Client: What surface does this antibody Fv cover on its target, a putative acetyltransferase from Bdellovibrio?

The target sequence is: MKVENRLNDKFVLAIPGAGEGVLSYRRGRNNALDLYSTVVPEAARGQNLGDKLVRAALDFAKQEGVKVIPTCPYVAHWFSKHPEESGMLL

The starting Fv is: VH: EVQLVQSGAEVKKPGESLKISCKGSGYISTDDLIGWVRQMPGKGLEWMGMIIPVISYTRYSPSFQGQVTISADKSITTAYLQWSSLKASDTAMYYCARYGLTDEYLTLDPWGQGTLVTVSS VL: DIVMTQTPLSSPVTLGQPASISCRSSQSLLNEYGNDSLSWLQQRPGQPPRLLIYKASSRASGVPDRFSGSGAGTDFTLKISRVEAEDVGVYYCMQLVQIPFTFGGGTKVEIK

Co-folded model of the target and the binder:
Amino acid sequence: MKVENRLNDKFVLAIPGAGEGVLSYRRGRNNALDLYSTVVPEAARGQNLGDKLVRAALDFAKQEGVKVIPTCPYVAHWFSKHPEESGMLL
Amino acid sequence: EVQLVQSGAEVKKPGESLKISCKGSGYISTDDLIGWVRQMPGKGLEWMGMIIPVISYTRYSPSFQGQVTISADKSITTAYLQWSSLKASDTAMYYCARYGLTDEYLTLDPWGQGTLVTVSS
Amino acid sequence: DIVMTQTPLSSPVTLGQPASISCRSSQSLLNEYGNDSLSWLQQRPGQPPRLLIYKASSRASGVPDRFSGSGAGTDFTLKISRVEAEDVGVYYCMQLVQIPFTFGGGTKVEIK
């Protein structure tokens, strides 16, 4: 399964038979990715979809040379569990 | 069981600095985030900001950005709230609280007992 | 920022009678797992706040069953089926969906 980046809107991961995981973003200070909302379908719980969405956002931020802002508390919690990525935070 | 114990009440003058503390017992988790909340006398609750102690990353409410500093010690057991120069309008009760995050939702529990800060000449 | 609006500001209640508190958010509180990230806090006089209800309708540990939460999306209600003297205090709703986190203005429950 690959995460699609709908530019300046959201990262989307379609799950056959279960809907879409979505990480919504907007541009913030210094053109950072402001990751403000994460939604994972109930039918797809336990498949680690939030991790795939955050990692896709980080990959995109690295390609663009920008940081991320964890406005969504899921994203903030993700960084508490992945401190090695903390350099990506604005 | 997690408990949050805050430092004692403070009586200060305008212009003085202050650092108050929130010490956790029994919480050793990468999921532990600590928030600070202000309650002015006779008023409601105001979220000031939070810290992710393991990486020393802070987020502030826009109303408090640049007004206070939130930090944590290296052991991640104690969070701090500090002012470089207190104003009379900083007189308030200050609470810390732990963010408990499960796979489903975030909660703000437990709360510290509060630290009363009085700033007067 | 998500604005949280509570009504009423004050709810004087006869002992043993019900109380109902409303909370409205400026945008949906549905979180990443399909649950409403709305909490209710109780602050008794002279005490710190304590968690009463989370996930809009789930009682925290040790909270009596006379407290119930309901609602979804943007409209939420806290009900106390039979108010007791120990229920006097201020009740706050709080959203935990987006930073900055925000509270309602509070509702004072008191015995008349």

Consultant: It covers a helix bearing Ala76, His77 and Ser80, the preceding stretch from Pro70 to Tyr74, a strand and loop from Tyr36 to Arg45, and the tail at Leu89 and Leu90. Binder residues carry H: or L: for the heavy or light chain, target residues have no prefix, and numbering is sequential along each chain. Every structure and outcome we discuss is computed, not measured.

Client: Taking the best design so far as the parent, what happens with leucine in place of H:Ile52?

Consultant: The isoleucine rests against Ala76 and Ser80. The mutant ranks worse. Leucine only grazes those residues, and neighbouring H:Val54 loses its contact with Ser80. Isoleucine's branch near the backbone probably fits these small helix residues more closely.

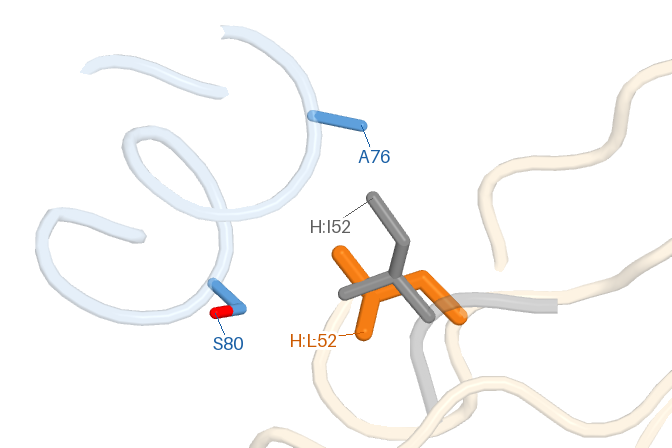
Leucine in place of H:Ile52 beside Ala76 and Ser80, with the old side chain gray, the new one orange and target residues blue. In every panel, a dashed line is a polar contact in that particular model; only those that persist from model to model count as bonds in the text.

Client: What about aspartate in place of H:Thr30 with asparagine in place of H:Arg59?

Consultant: The threonine hardly reaches Ser80, while the arginine hydrogen-bonds to the Pro70 backbone. This pair scores far below the parent and gives no reliable bound structure. Asparagine may be too short to reach Pro70, but either replacement could be responsible.

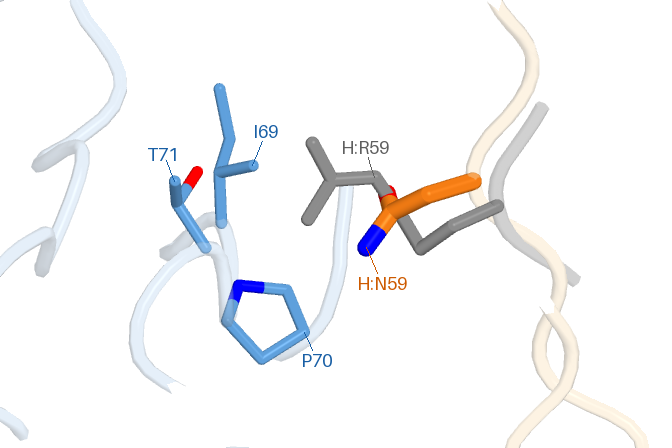
Asparagine in place of H:Arg59, with Ile69, Pro70 and Thr71.

Client: And glycine in place of H:Ile52?

Consultant: This removes the side chain lying on Ala76 and Ser80. The predicted effect is strongly negative, and the binder's placement becomes uncertain. Glycine probably leaves a gap and loosens the loop. Together with leucine, it suggests that both bulk and shape matter here.

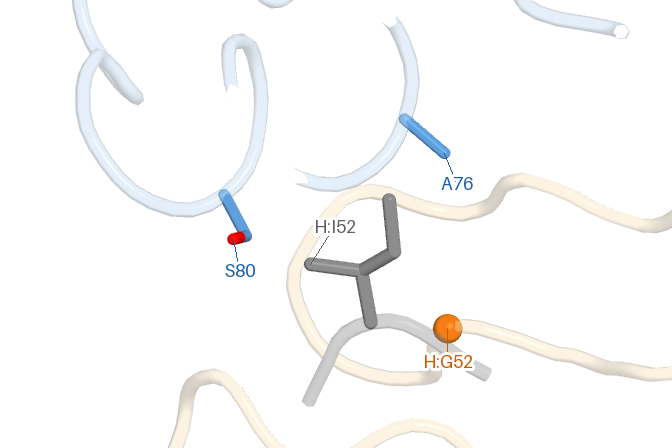
Glycine in place of H:Ile52, with Ala76 and Ser80.

Client: How does phenylalanine in place of H:Leu33 fare?

Consultant: The leucine only brushes Ala76 and Ser80. The mutant ranks better and becomes the parent. Its ring lies against Ala76 and His77, apparently filling space that leucine leaves open. Elsewhere, H:Ile55 gains packing with Phe79, L:Tyr33 with Arg45, and L:Gln98 with Thr71.

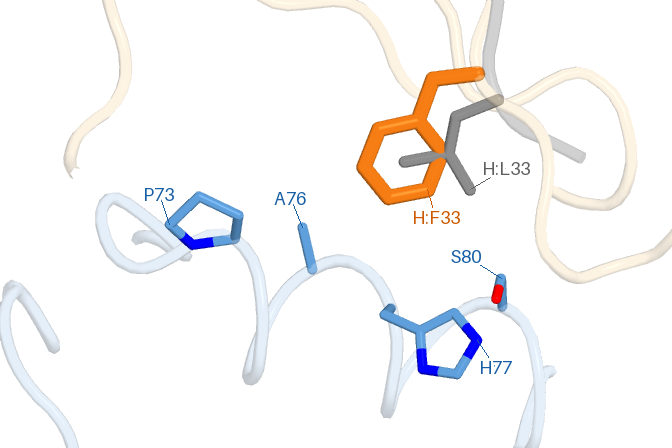
Phenylalanine in place of H:Leu33, with Pro73, Ala76, His77 and Ser80.

Client: What of asparagine in place of H:Phe33 plus aspartate in place of L:Glu32?

Consultant: The ring covers Ala76 and His77. The glutamate lies against Thr38 and Tyr74, and its backbone hydrogen-bonds to those of Thr38 and Val40. The combination is predicted to weaken binding greatly, leaving no dependable picture of the complex. Shortening both side chains may remove packing on separate patches, though their shares are unknown.

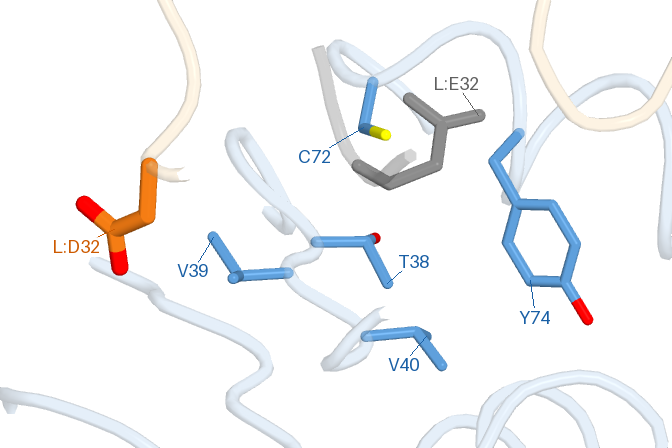
Aspartate in place of L:Glu32, overlaid on the parent's pose, with Thr38, Val39, Val40, Cys72 and Tyr74.

Client: And tyrosine in place of L:Gln98?

Consultant: The glutamine sits against Thr71. The mutant is far inferior by the score. Yet tyrosine keeps Thr71 and adds Tyr36, while H:Asp31 gains packing with Lys81 and L:Ile99 with Pro73. The contacts don't explain the loss, so touching more of the target is no guarantee of improvement.

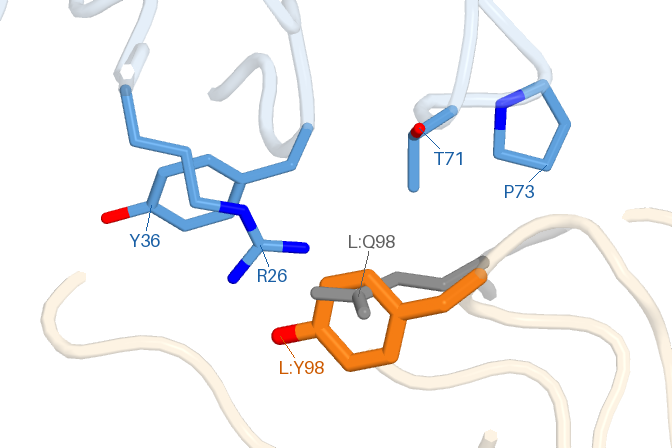
Tyrosine in place of L:Gln98, with Arg26, Tyr36, Thr71 and Pro73.

Client: What does isoleucine in place of H:Tyr57 do?

Consultant: The tyrosine lies against Pro70 and Leu89 and hydrogen-bonds to the Leu90 backbone. Isoleucine ranks far worse, and the complex cannot be modelled with confidence. A short, branched side chain probably cannot span Pro70 and the tail as a ring does.

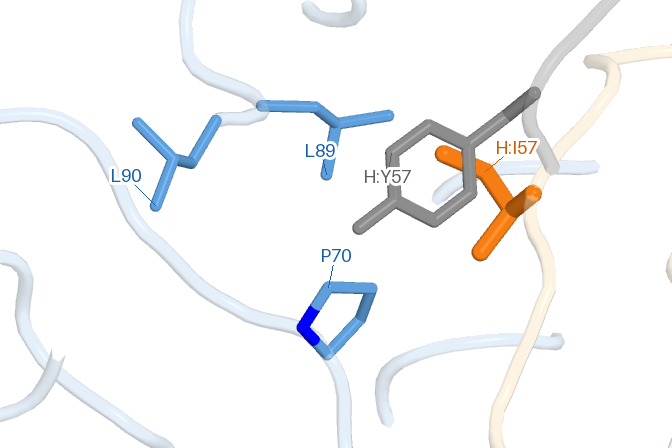
Isoleucine in place of H:Tyr57, with Pro70, Leu89 and Leu90.

Client: How about serine in place of H:Asp109 and alanine in place of L:Val97?

Consultant: The aspartate has no consistent contact with the target, and the valine just skims Thr71, Cys72 and Pro73. The mutant scores about level with the parent, which stays. Serine also lacks a steady contact, alanine still skims Thr71 and Pro73, and H:Asp31 gains packing with Lys81. Both positions seem peripheral to the interface.

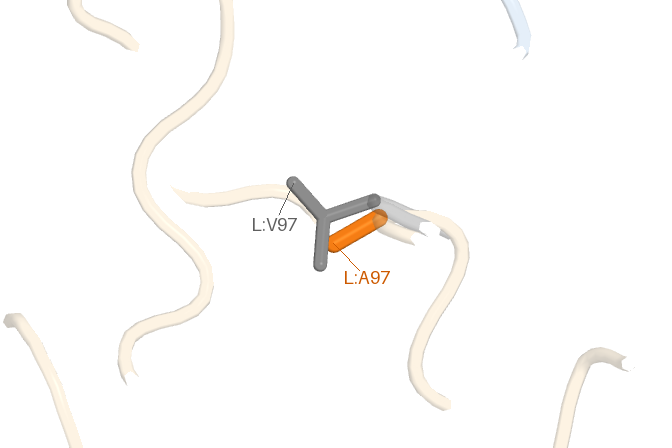
Alanine in place of L:Val97, with no target residue near enough to draw.

Client: And methionine in place of H:Leu106 with phenylalanine in place of L:Gln98?

Consultant: The leucine meets Pro73, and the glutamine meets Thr71. Here the predicted effect is negative. Methionine keeps Pro73, but phenylalanine trades Thr71 for Tyr36, and H:Asp31 loses contact with His77. Given the tyrosine result, I suspect that a ring at L:98 is unfavorable, although methionine may contribute.

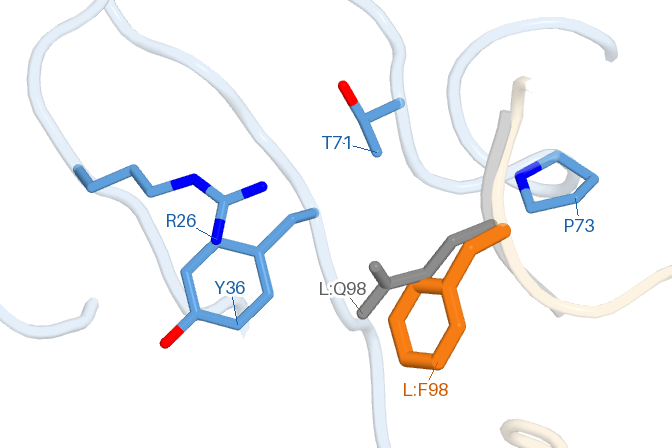
Phenylalanine in place of L:Gln98, with Arg26, Tyr36, Thr71 and Pro73.

Client: What comes of valine in place of H:Leu108 with alanine in place of L:Val97?

Consultant: The leucine makes no lasting target contact, and L:Val97 sits at the fringe of Thr71, Cys72 and Pro73. This mutant scores above the parent, so both replacements carry forward. Neither new residue adds a contact, but H:Asp31 now packs against Lys81, H:Leu101 against Tyr74, and L:Gln98 against Tyr36. The loops may settle differently, though neither replacement can be credited alone.

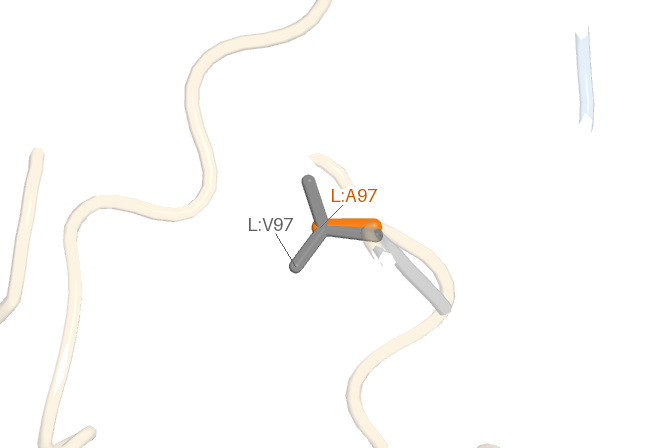
Alanine in place of L:Val97, without any target residue in drawing range.

Client: What about tyrosine in place of both H:Leu106 and L:Glu32?

Consultant: The leucine touches Pro73. In this parent, the glutamate contacts Thr38, Val39 and Tyr74, with hydrogen bonds to Thr38 and the Val40 backbone. The pair is predicted to strengthen binding and is kept. H:Tyr106 stays on Pro73. L:Tyr32 nestles among Thr38, Val40, Gly50 and Tyr74, keeping the Val40 backbone bond and adding one to the Gly50 backbone, while H:Leu101 and L:Tyr33 lose Tyr74. The longer reach plausibly helps, but this mutant cannot separate the two tyrosines.

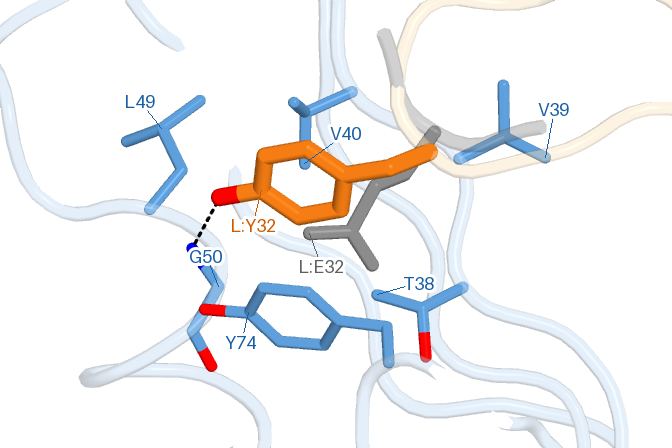
Tyrosine in place of L:Glu32, with Thr38, Val39, Val40, Leu49, Gly50 and Tyr74.

Client: And tyrosine in place of H:Arg59 with glutamine in place of L:Tyr32?

Consultant: The arginine bonds to the Pro70 backbone, and L:Tyr32 reaches past Val40 to Gly50. The mutant ranks far worse. H:Tyr59 preserves a bond to Pro70, but glutamine, despite pairing with the Thr38 and Val40 backbones, misses Gly50. Contacts around His77 rearrange, and L:Gln98 leaves Tyr36 and Thr71. Losing the light-chain ring is probably part of the cost.

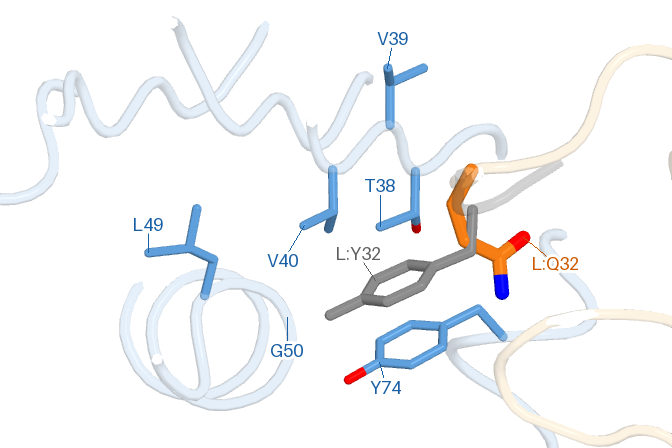
Glutamine in place of L:Tyr32, with Thr38, Val39, Val40, Leu49, Gly50 and Tyr74.

Client: How do phenylalanine in place of H:Leu101 and leucine in place of L:Ile99 compare?

Consultant: H:Leu101 leans on His77, while L:Ile99 touches Thr71 and Pro73 and pairs backbone to backbone with Thr71. Predicted binding is essentially unchanged, and the parent stays. Phenylalanine keeps His77, and leucine keeps Thr71 but loses Pro73. Hydrogen bonds to Pro70 and Leu90 disappear, perhaps offset by H:Arg59 bonding to Thr71 and H:Asp103 forming a salt bridge with Arg45.

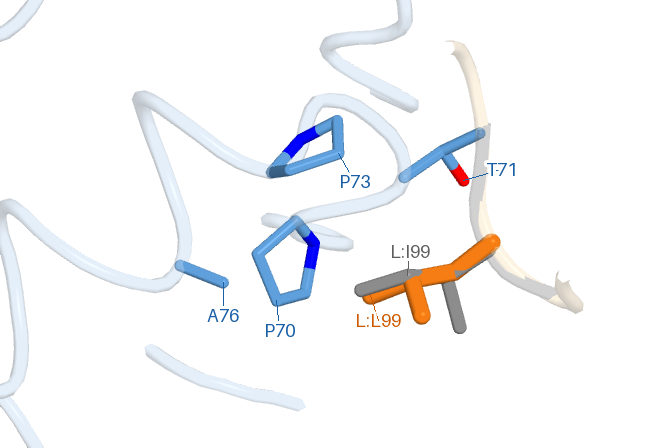
Leucine in place of L:Ile99, with Pro70, Thr71, Pro73 and Ala76.

Client: What happens with glutamate in place of L:Tyr32 by itself?

Consultant: The ring contacts Thr38, Val40, Gly50 and Tyr74. Restoring glutamate is inferior by the score. It retains Thr38 and Tyr74 but loses the packing and hydrogen bonds at Val40 and Gly50. Because H:Tyr106 remains, this isolates a benefit of L:Tyr32, likely from filling that space.

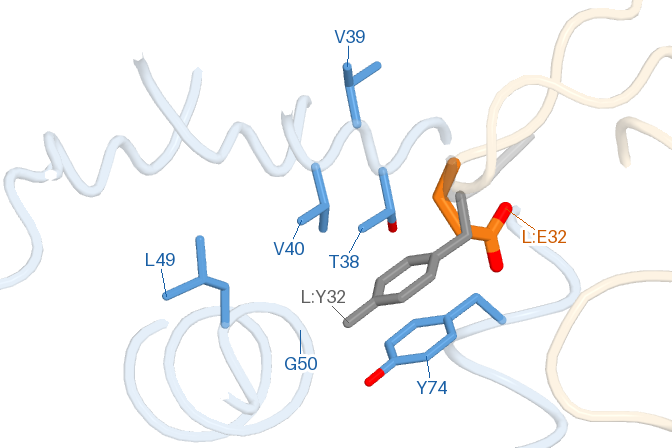
Glutamate in place of L:Tyr32, with Thr38, Val39, Val40, Leu49, Gly50 and Tyr74.

Client: And asparagine in place of H:Leu101 with leucine in place of L:Asn31?

Consultant: H:Leu101 rests on His77, and L:Asn31 lightly touches Thr38 and Val39. The predicted effect is about neutral, so neither is kept. The new asparagine still meets His77, and the new leucine grazes Thr38, Cys72 and Pro73. A salt bridge from H:Asp103 to Lys81 may compensate as L:Tyr32 loses its Gly50 bond and L:Ile99 leaves Pro73.

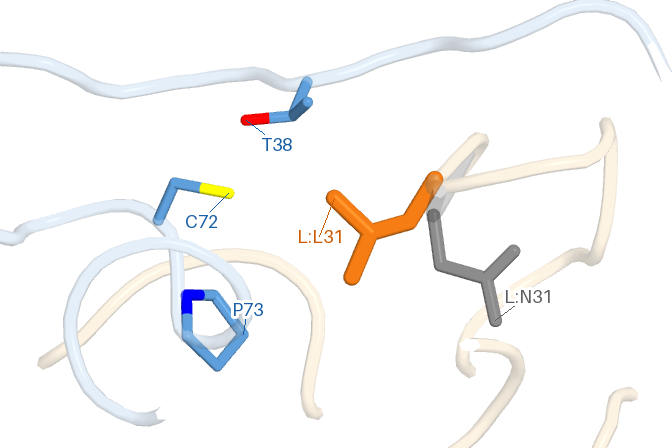
Leucine in place of L:Asn31, with Thr38, Cys72 and Pro73.

Client: What if glutamate in place of L:Tyr32 accompanies leucine in place of L:Ile99?

Consultant: The tyrosine spans Thr38, Val40, Gly50 and Tyr74, and the isoleucine covers Thr71 and Pro73. This scores far below the parent. Both new residues make backbone hydrogen bonds, but their side chains give up Val40, Gly50 and Pro73. H:Arg59 also switches from Pro70 to Thr71. Leucine, tolerated earlier in other company, may cost more once the ring is gone.

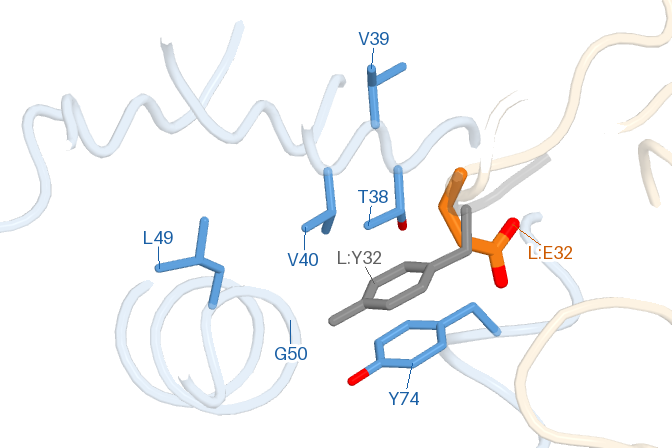
Glutamate in place of L:Tyr32, shown among Thr38, Val39, Val40, Leu49, Gly50 and Tyr74.

Client: How about phenylalanine in place of H:Tyr57 and arginine in place of H:Leu101?

Consultant: The tyrosine lies on Pro70 and Leu89 and bonds to Leu90, while the leucine touches His77. The mutant ranks about the same and is not adopted. Phenylalanine keeps the packing without the bond, and H:Arg59 shifts from Pro70 to the Leu90 backbone. H:Arg101 both touches and hydrogen-bonds to His77. Set beside isoleucine, this suggests that the ring at H:57 matters more than its hydroxyl.

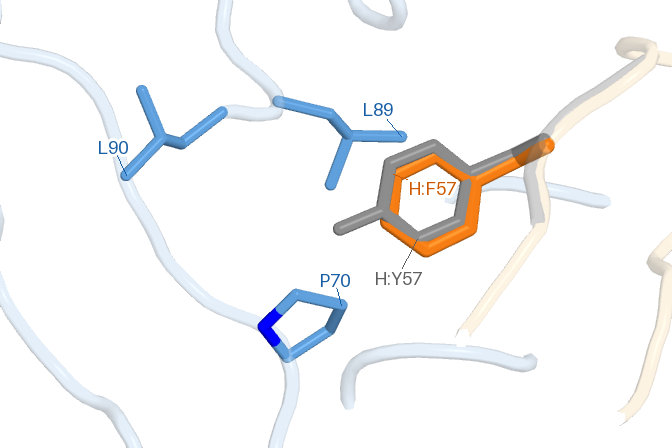
Phenylalanine in place of H:Tyr57, with Pro70, Leu89 and Leu90.

Client: And aspartate in place of L:Tyr32?

Consultant: The tyrosine again starts against Thr38, Val40, Gly50 and Tyr74. Aspartate is predicted to weaken binding sharply. It pairs with the Thr38 and Val40 backbones and touches Thr38 and Tyr74, but falls short of Gly50. It probably underfills the site while putting a charge where water has limited access.

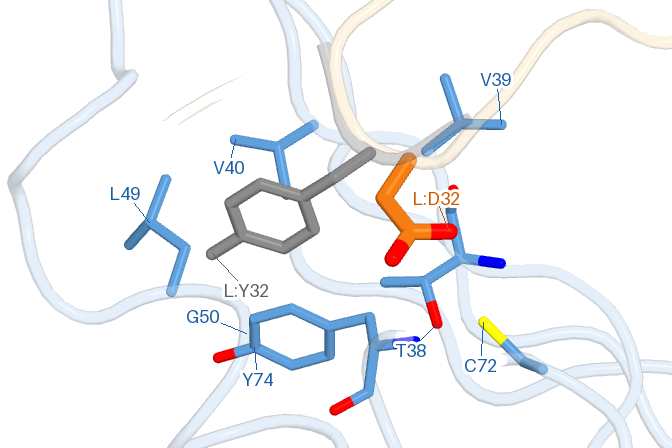
Aspartate in place of L:Tyr32, with Thr38, Val39, Val40, Leu49, Gly50, Cys72 and Tyr74.

Client: Which design comes out best overall?

Consultant: The one carrying H:Phe33, H:Tyr106, H:Val108, L:Tyr32 and L:Ala97. It ranks far better than the start, and its interface is predicted with confidence.

Its sequence is: VH: EVQLVQSGAEVKKPGESLKISCKGSGYISTDDFIGWVRQMPGKGLEWMGMIIPVISYTRYSPSFQGQVTISADKSITTAYLQWSSLKASDTAMYYCARYGLTDEYYTVDPWGQGTLVTVSS VL: DIVMTQTPLSSPVTLGQPASISCRSSQSLLNYYGNDSLSWLQQRPGQPPRLLIYKASSRASGVPDRFSGSGAGTDFTLKISRVEAEDVGVYYCMQLAQIPFTFGGGTKVEIK

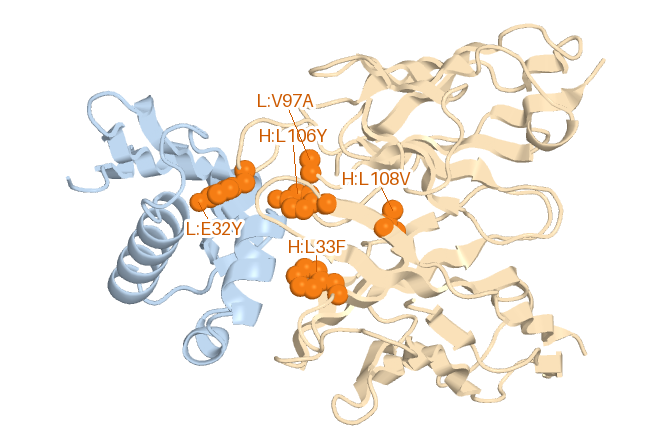
The whole final complex, with the target pale blue, the binder pale orange and side chains that differ from the start as orange spheres.

Client: So what does this target want from a binder?

Consultant: The predictions favor aromatic rings at particular sites: phenylalanine at H:33 against Ala76 and His77, tyrosine at L:32 reaching Val40 and Gly50, and a ring at H:57 across Pro70 and Leu89. They also favor isoleucine at H:52 against Ala76 and Ser80.

Around these, the best model covers Pro73 with H:Tyr106, L:Ile99 and L:Phe101, bonds H:Arg59 and L:Ile99 to the backbones of Pro70 and Thr71 respectively, and pairs H:Glu104 with Arg45, though their individual worth is unresolved. The smaller H:Val108 and L:Ala97 are favored as a pair. H:101 appears permissive, accepting aromatic, polar and positively charged side chains in double mutants.

The predictions argue against acidic residues at L:32, aromatics at L:98, leucine or glycine at H:52, and isoleucine at H:57. Backbone hydrogen bonds often survive in poorly ranked mutants, so the fit of the side chains around them appears to set the better designs apart.